Engineer: The target is a nucleotide-binding universal stress protein of the UspA family, from Haloferacales: MYDAILFPTDGSAGATRAFDHALELAEDQEATLHVLHVVDVLSPGASLHETIRERMVERGGSLVETLAAEGRERGVTVETAVREGDPAATIVDYASSEGVDVVVMPTHGRRELTKAVLGSVTDKVVRTGDVPVLVATFED

The starting antibody Fv, numbered sequentially along each chain, is: VH: EVQLEESGGGLVTPGGSLRLSCAASGYSISGAAMSWVRQTPEKRLEWVAFISSYLNRTSYPDTVKGRFTISRDDAKNTLYLQMSSLQSEDTAMYYCTRNEDGVPAYWGRGTTLTVSS VL: QAVVTQESALTTSPGETVTLTCRSSTGAITKKNRANWVQEKPDHLFTGLIGARNIRAAGVPVRFSGSLIGGKAALTITGAQTEDEAIYFCALAYGYDSVFGGGTKLTVL

This is the structural model for those sequences.
């Protein structure tokens, strides 16, 4: 029973499949779906040049609004956000500040190559957050 | 200027197959929800296929499920409707539609399918 | 399967406010049903007017508005114009599925 569901995404294929599960859960629970993208400030592009950082924020905005359009076409209330910071810490902070009931994440993200192991961001959110995490798996 | 142009309609005998195309211009169909809607000779509108904006999730009413398949080719900016096992009840003007901000705002001019012996 | 019912015909005059309604055989229409409105003008010219959450499509005059009233979806034309003479279809969406009403012929005299 959830009223607010957080879906953080980096735009990877694993994140895309986890989005489908988050969307189905939001529909079933009649919950608000929060779609969050975090621009990783430790990313070489983001830390090296302000223009590149601005482009990353713009791209993140396009990503979350594209997913929001998908969710709204199914009748789900969707809120979007782009934040800059450490991904795991930012996800945990967002969940607390927005009153999120559950976080839906993939087993691994853009930087992980092994499907059998929890991705580093997902692992950190599970270990450090106070909000339940649903970890979505996808076919190997 | 947004335009949708349907093509591929024609006369088909019962049990036949046909593929409709919808060429889009003035915008990209990538990331857009698209549908096929038909208007029967009795002037009723019937939705017949849907494809979602991002995940390409498809849906069909029971009347055509298993017989019709919606797809898109983003590189060609074209939406398709593959129809098989056609029956006389499928006779209609077929329209391609595109949603904008939750509204099926853009419609083509339609292509006619006639299923007759 | 739901049956979506609309008035078959309505007549109004230029400058008048007219409201078209749409109802479902399965019960009251709520925000979850995502009602939307489509206009058909002569020679099969279809245009989306109002979508989910009563959002007006781009280029649609502000005199067109959508609402939920008394368990029905409503399309209101405030200050009808002669060019508003058309057939208006309601559609109700359920998930990815949609059901159209039979359409209302609006005559503006």
């Amino acid at each position: 029973m959830y009223d607010a569901i957080l879906f953080p995404t980096d735009g990877s294929a694993g994140a895309t499949r986890a989005f489908d599960h988050a969307l189905e859960l939001a529909e079933d629970q009649e919950a608000t779906l929060h779609v969050l993208h975090v621009v990783d400030v430790l990313s070489p592009g983001a830390s090296l040049h302000e223009t590149i950082r601005e482009r990353m924020v713009e791209r993140g905005g396009s990503l979350v609004e594209t997913l929001a359009a998908e969710g709204r076409e199914r009748g789900v209330t969707v809120e979007t956000a782009v934040r800059e910071g450490d991904p795991a810490a930012t996800i945990v902070d967002y969940a607390s500040s927005e009153g999120v009931d559950v976080v839906v994440m993939p087993t691994h993200g853009r930087r992980e190559l092994t499907k059998a192991v929890l991705g580093s961001v997902t692992d950190k959110v599970v270990r450090t957050g106070d909000v339940p995490v649903l970890v979505a798996t996808f076919e190997d | 200027e947004v335009q949708l142009e349907e093509s591929g309609g024609g006369l088909v005998t019962p049990g036949g197959s046909l593929r409709l195309s919808c060429a889009a211009s003035g915008y990209s169909i990538s990331g857009a929800a698209m549908s096929w809607v038909r208007q029967t000779p009795e002037k009723r509108l019937e939705w017949v296929a849907f494809i979602s904006s991002y995940l390409n999730r498809t849906s069909y009413p029971d009347t055509v499920k298993g017989r019709f398949t919606i797809s898109r080719d983003d590189a060609k900016n074209t939406l398709y409707l593959q129809m098989s096992s056609l029956q006389s009840e499928d006779t209609a003007m077929y329209y391609c539609t595109r949603n904008e901000d939750g509204v099926p705002a853009y419609w083509g001019r339609g292509t006619t399918l006639t299923v007759s012996s | 399967q739901a049956v979506v019912t609309q008035e078959s015909a309505l007549t109004t005059s230029p400058g008048e406010t007219v409201t078209l309604t749409c109802r479902s055989s399965t019960g009251a229409i709520t925000k979850k049903n995502r009602a939307n409105w489509v206009q058909e003008k002569p020679d099969h010219l279809f245009t989306g007017l109002i979508g989910a959450r009563n959002i007006r499509a781009a280029g649609v005059p502000v005199r067109f508005s959508g609402s939920l009233i008394g368990g029905k979806a409503a399309l209101t034309i405030t200050g009808a114009q002669t060019e508003d003479e058309a057939i208006y279809f309601c559609a109700l969406a359920y998930g990815y599925d949609s059901v159209f009403g039979g359409g209302t012929k609006l005559t503006v005299l």

Where does it sit?

Analyst: On a largely helical, acidic surface. Heavy CDR-H2 hydrogen-bonds to target E70 and reaches F19 and D20, heavy N99 bonds to target E73, and the light chain meets target E30, R74 and G75. All structures and binding effects here are computed, not measured.

Engineer: What does A to I at light position 57 do?

Analyst: This CDR-L2 alanine has no stable target contact. The substitution is a predicted gain and enters the parent. Isoleucine makes none either, so the effect is probably indirect: heavy S53 gains a hydrogen bond to target T66's backbone, and heavy G102's backbone bonds to E73.

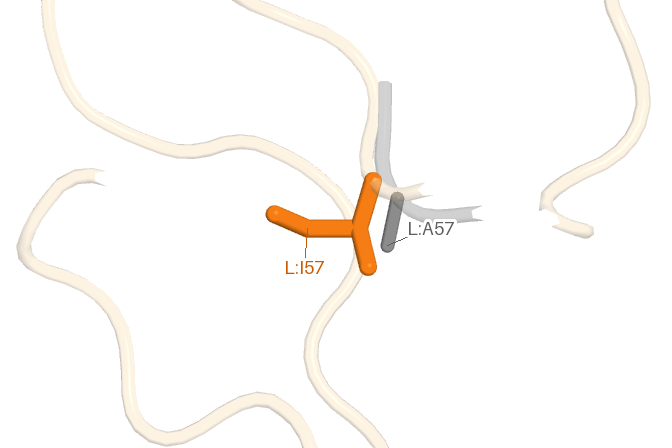
Light A57I, with no target residue near enough to draw; close-ups show old side chains gray, new ones orange and target residues blue. Here and below, any dashes link polar atoms that lie close in one sampled model; the description keeps to bonds found in a majority of the models.

Engineer: And heavy L to V at position 55 with G to R at 102?

Analyst: L55 lies against target T16, F19, D20 and E70; G102, in CDR-H3, makes that bond to E73. The variant is predicted to bind far worse, with no reliable placement. Either substitution could be responsible.

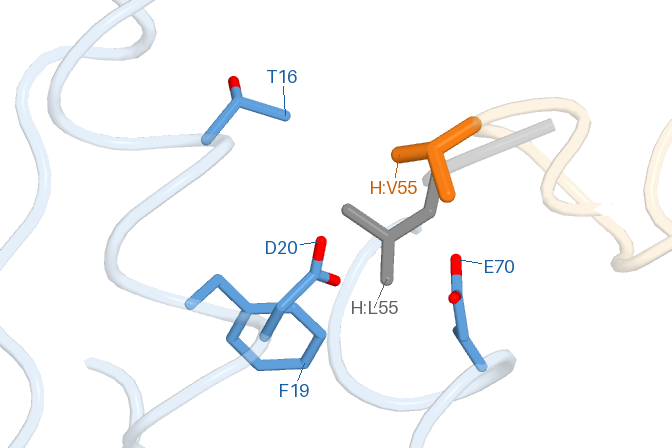
Heavy L55V with target T16, F19, D20 and E70.

Engineer: What about heavy E to F at position 100 and D to Y at 101?

Analyst: Both CDR-H3 residues graze target E73, and D101 also R72. The predicted loss is large, leaving the binding mode uncertain. Such faint contacts don't explain it.

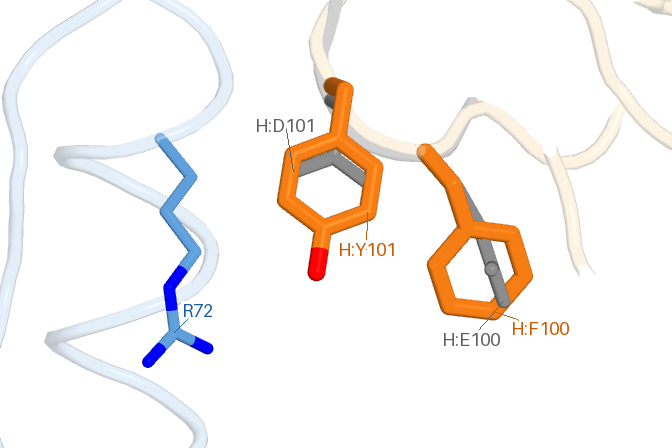
Heavy E100F and D101Y with target R72.

Engineer: Heavy N to K at position 99?

Analyst: N99 hydrogen-bonds to target E73 and rests against it. Lysine is predicted to impair binding. It forms a salt bridge with E73, but heavy G102's bond disappears, suggesting that the shorter amide better accommodates the glutamate's other partners.

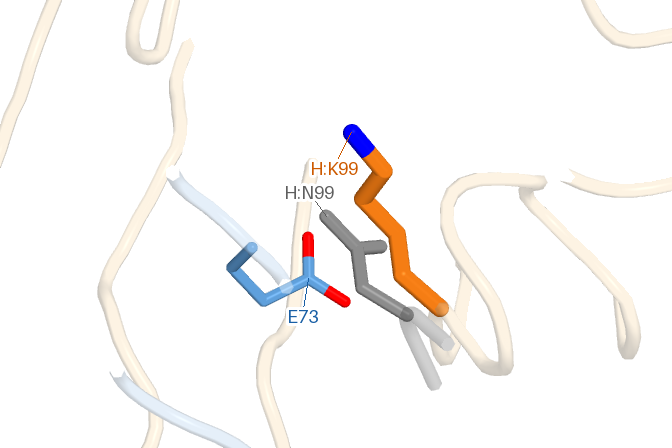
Heavy N99K with target E73.

Engineer: How does heavy D to T at position 101 fare?

Analyst: The aspartate only brushes target R72 and E73, yet replacing it is predicted to diminish binding sharply. No dependable pose emerges. It may shape the loop or offer a useful charge near R72.

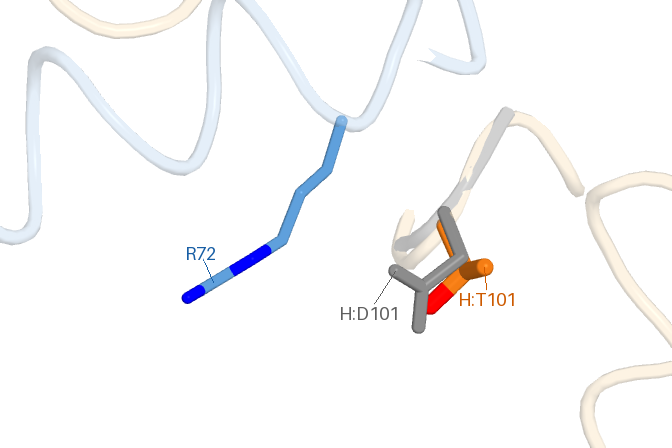
Heavy D101T with target R72.

Engineer: And heavy L to P at position 55?

Analyst: Leucine covers the target patch around F19, and its backbone bonds to E70. This variant is predicted to bind worse. Proline holds no lasting contact, and heavy S53 loses its bonds to the target backbone. Lacking an amide hydrogen, proline cannot donate to E70, which probably contributes.

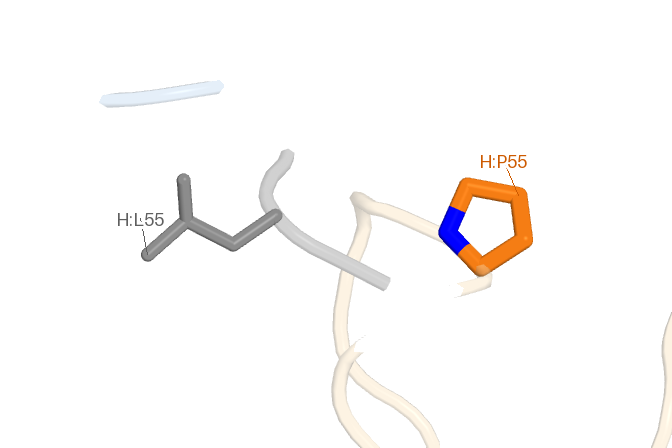
Heavy L55P, with no target residue near enough to draw.

Engineer: What of heavy R to Y at position 57 with D to S at 101?

Analyst: R57, in CDR-H2, forms a salt bridge with target D20, while D101 skims R72 and E73. Together they give a large predicted loss and no trustworthy pose. Removing the aspartate might suffice, so the bridge's value stays unclear.

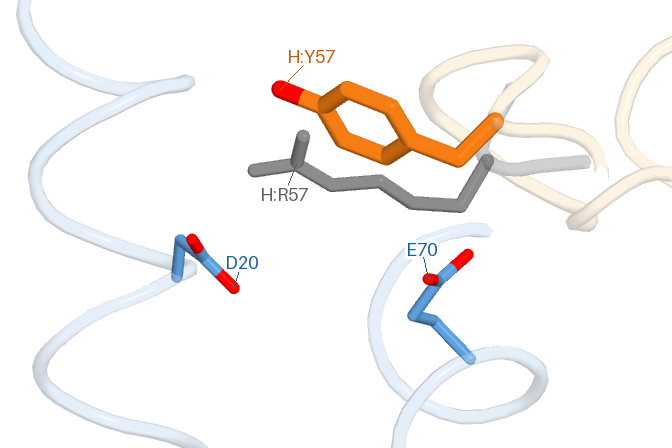
Heavy R57Y with target D20 and E70.

Engineer: Heavy S to Y at position 52?

Analyst: This CDR-H2 serine hydrogen-bonds to target E70. Tyrosine is predicted to diminish binding. It leans on E70 instead, and heavy S53 and light Y96 lose bonds to that glutamate. Despite new contacts elsewhere, the ring probably crowds a site suited to a small hydroxyl.

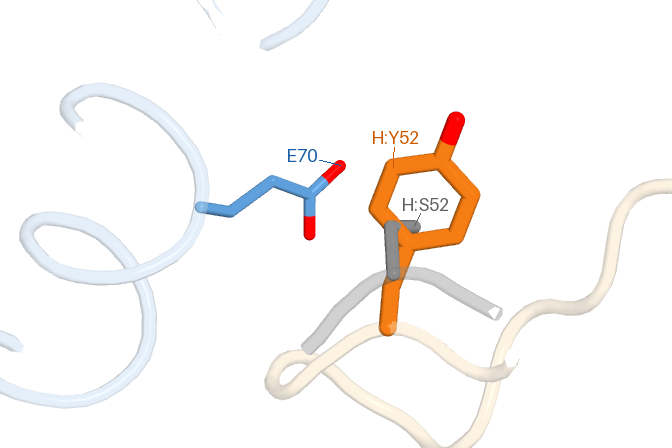
Heavy S52Y with target E70.

Engineer: Suppose heavy S to K at position 53 comes with light R to K at position 53?

Analyst: Heavy S53 bonds to target E70 and T66's backbone; light R53, in CDR-L2, touches G75 and bonds to T77. The pair is predicted to impair binding severely, with no convincing placement. Both substitutions alter hydrogen-bond donors, so neither can be singled out.

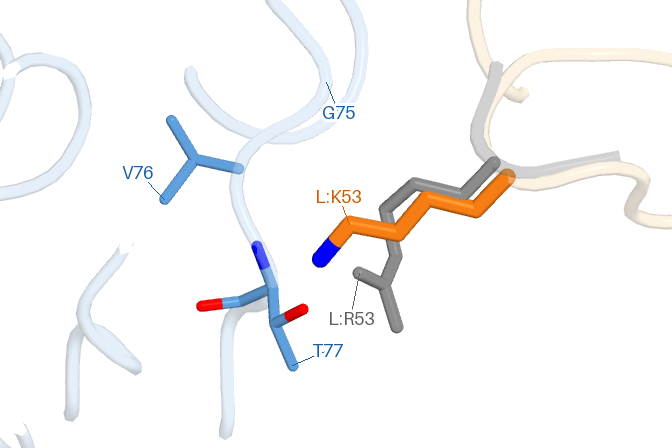
Light R53K with target G75, V76 and T77.

Engineer: And heavy F to R at position 50 with G to K at 102?

Analyst: F50, in CDR-H2, presses on target E73, which G102's backbone also holds. The variant is predicted to bind much worse, and its pose is unresolved. Positive charge evidently isn't enough near this glutamate; the long side chains may not fit.

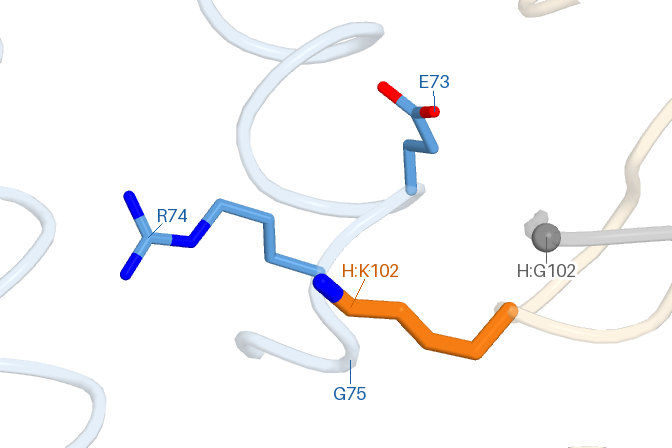
Heavy G102K with target E73, R74 and G75.

Engineer: What about light R to S at position 53 and Y to R at 96?

Analyst: R53 meets target G75 and T77; Y96, in CDR-L3, bonds to E70 and R74. The result is a steep predicted loss without a credible pose. Serine may fall short of T77, or the new arginine may repel R74.

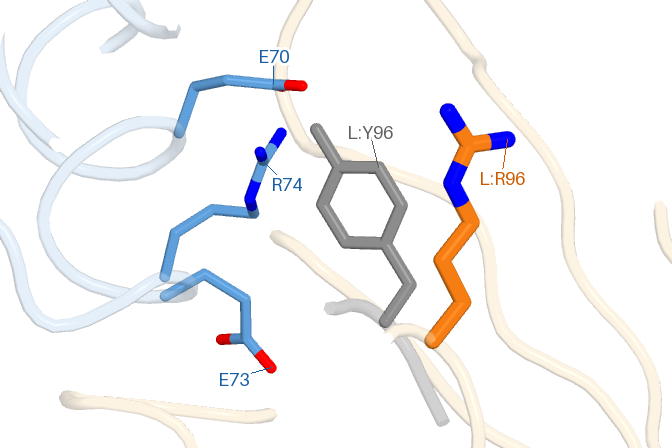
Light Y96R with target E70, E73 and R74.

Engineer: Heavy S to H at position 30 with G to S at 31?

Analyst: In CDR-H1, S30 has no persistent contact and G31 grazes target T66 and A69. The pair is predicted to improve binding, and both join the parent. H30 brushes T66, and S31 brushes E65, T66 and A69. They may fill the interface's rim, though such light contacts explain little.

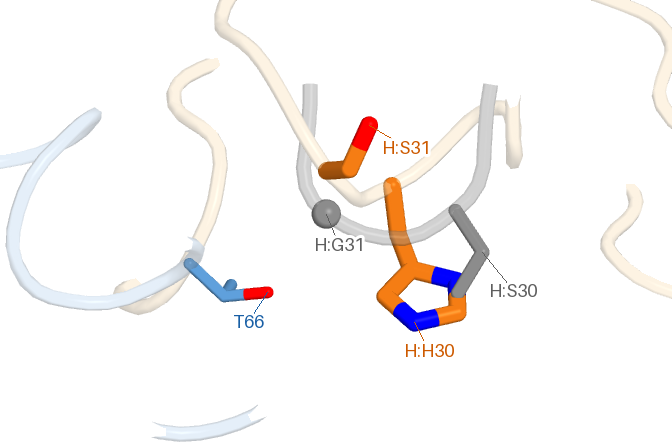
Heavy S30H and G31S with target T66.

Engineer: What happens with heavy G to L at position 102 and light G to D at 95?

Analyst: G102 bonds to target E73; G95, in CDR-L3, makes no consistent contact. The predicted loss is large, with no reliable pose. Losing either glycine could restrict its loop.

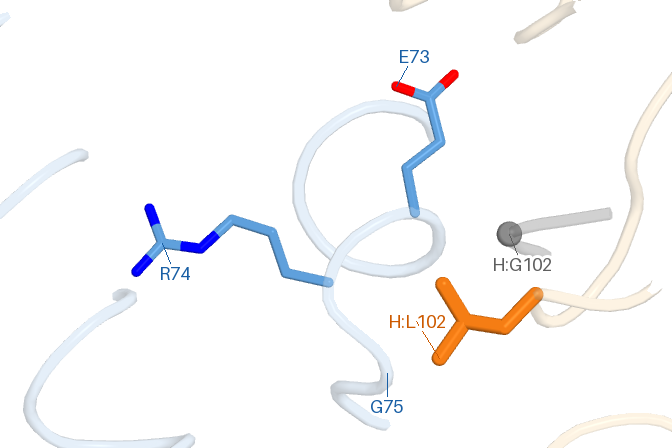
Heavy G102L with target E73, R74 and G75.

Engineer: And heavy D to P at position 101?

Analyst: In this parent, D101 just brushes target R72. Proline is predicted to bind far worse, leaving the placement uncertain. As with threonine, this suggests a role for aspartate beyond direct contact.

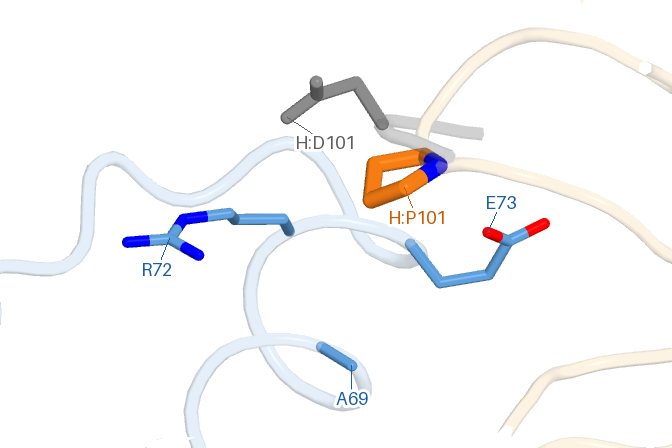
Heavy D101P with target A69, R72 and E73.

Engineer: How about heavy F to R at position 50 with G to Y at 102?

Analyst: Both original residues engage target E73. The combination is predicted to impair binding. Y102 keeps the backbone bond and rests on E73, so that bond doesn't require glycine. But R50 hardly reaches E73, and heavy N99 no longer presses on it, so looser packing may be the cost.

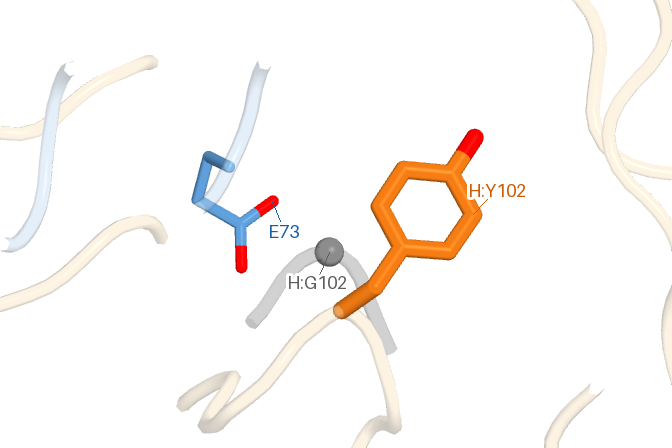
Heavy G102Y with target E73.

Engineer: Heavy L to S at position 55?

Analyst: Leucine here contacts target F19, D20 and E70. Serine brings a predicted loss. It keeps the backbone bond to E70 and adds a side-chain one, but gives up F19 and D20. As with proline, leucine's nonpolar bulk is probably missed.

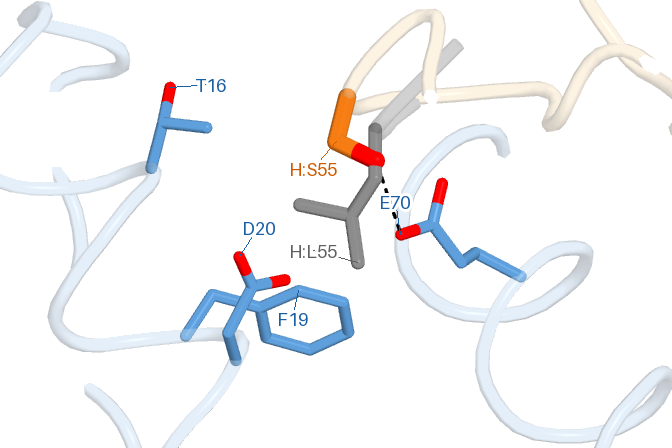
Heavy L55S with target T16, F19, D20 and E70.

Engineer: And heavy A to P at position 33 with light K to R at 31?

Analyst: A33, in CDR-H1, sits against target E73; K31, in CDR-L1, has no stable contact. The pair is predicted to boost binding and is kept. P33 touches A69 as well as E73, and R31 grazes E30 and T77. Snugger packing may help, though neither substitution is isolated.

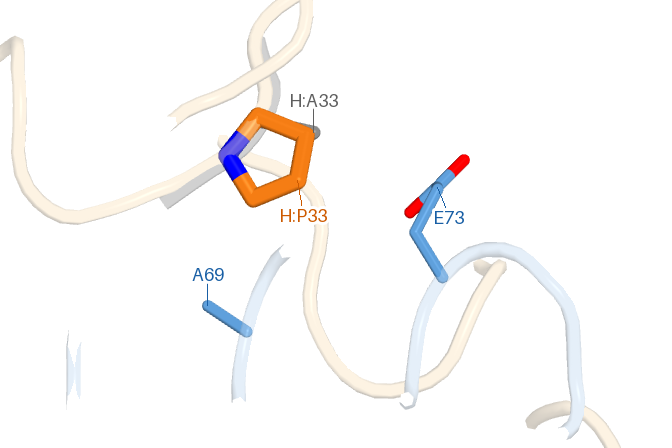
Heavy A33P with target A69 and E73.

Engineer: Which design comes out best?

Analyst: That last variant, carrying heavy H30, S31 and P33 with light R31 and I57. It is predicted to bind far better than the start, with a confidently modelled interface: VH: EVQLEESGGGLVTPGGSLRLSCAASGYSIHSAPMSWVRQTPEKRLEWVAFISSYLNRTSYPDTVKGRFTISRDDAKNTLYLQMSSLQSEDTAMYYCTRNEDGVPAYWGRGTTLTVSS VL: QAVVTQESALTTSPGETVTLTCRSSTGAITRKNRANWVQEKPDHLFTGLIGARNIRIAGVPVRFSGSLIGGKAALTITGAQTEDEAIYFCALAYGYDSVFGGGTKLTVL

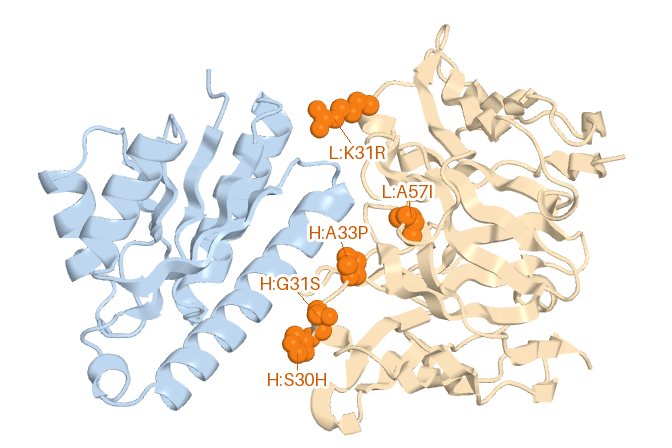
The final complex, target pale blue and binder pale orange, with side chains that differ from the start as orange spheres.

Engineer: So what does this target want from a binder?

Analyst: The predictions favor close hydrogen bonding and packing around its E70 and E73. For E70, that means small hydroxyls at heavy 52 and 53, with backbone donors from 53 through 55. Heavy Y54 and L55 supply nonpolar bulk against target F19, and heavy R57 pairs with D20. Around E73, the preferred arrangement is heavy N99's amide, G102's backbone, and packing from F50 and P33. Light R34 and R53 hold the target stretch from E73 to T77.

The predicted gains come from modest substitutions around that core. The models argue against replacing heavy D101, trading away L55, putting a ring at heavy 52, or adding positive charge beside E73 merely because it is acidic.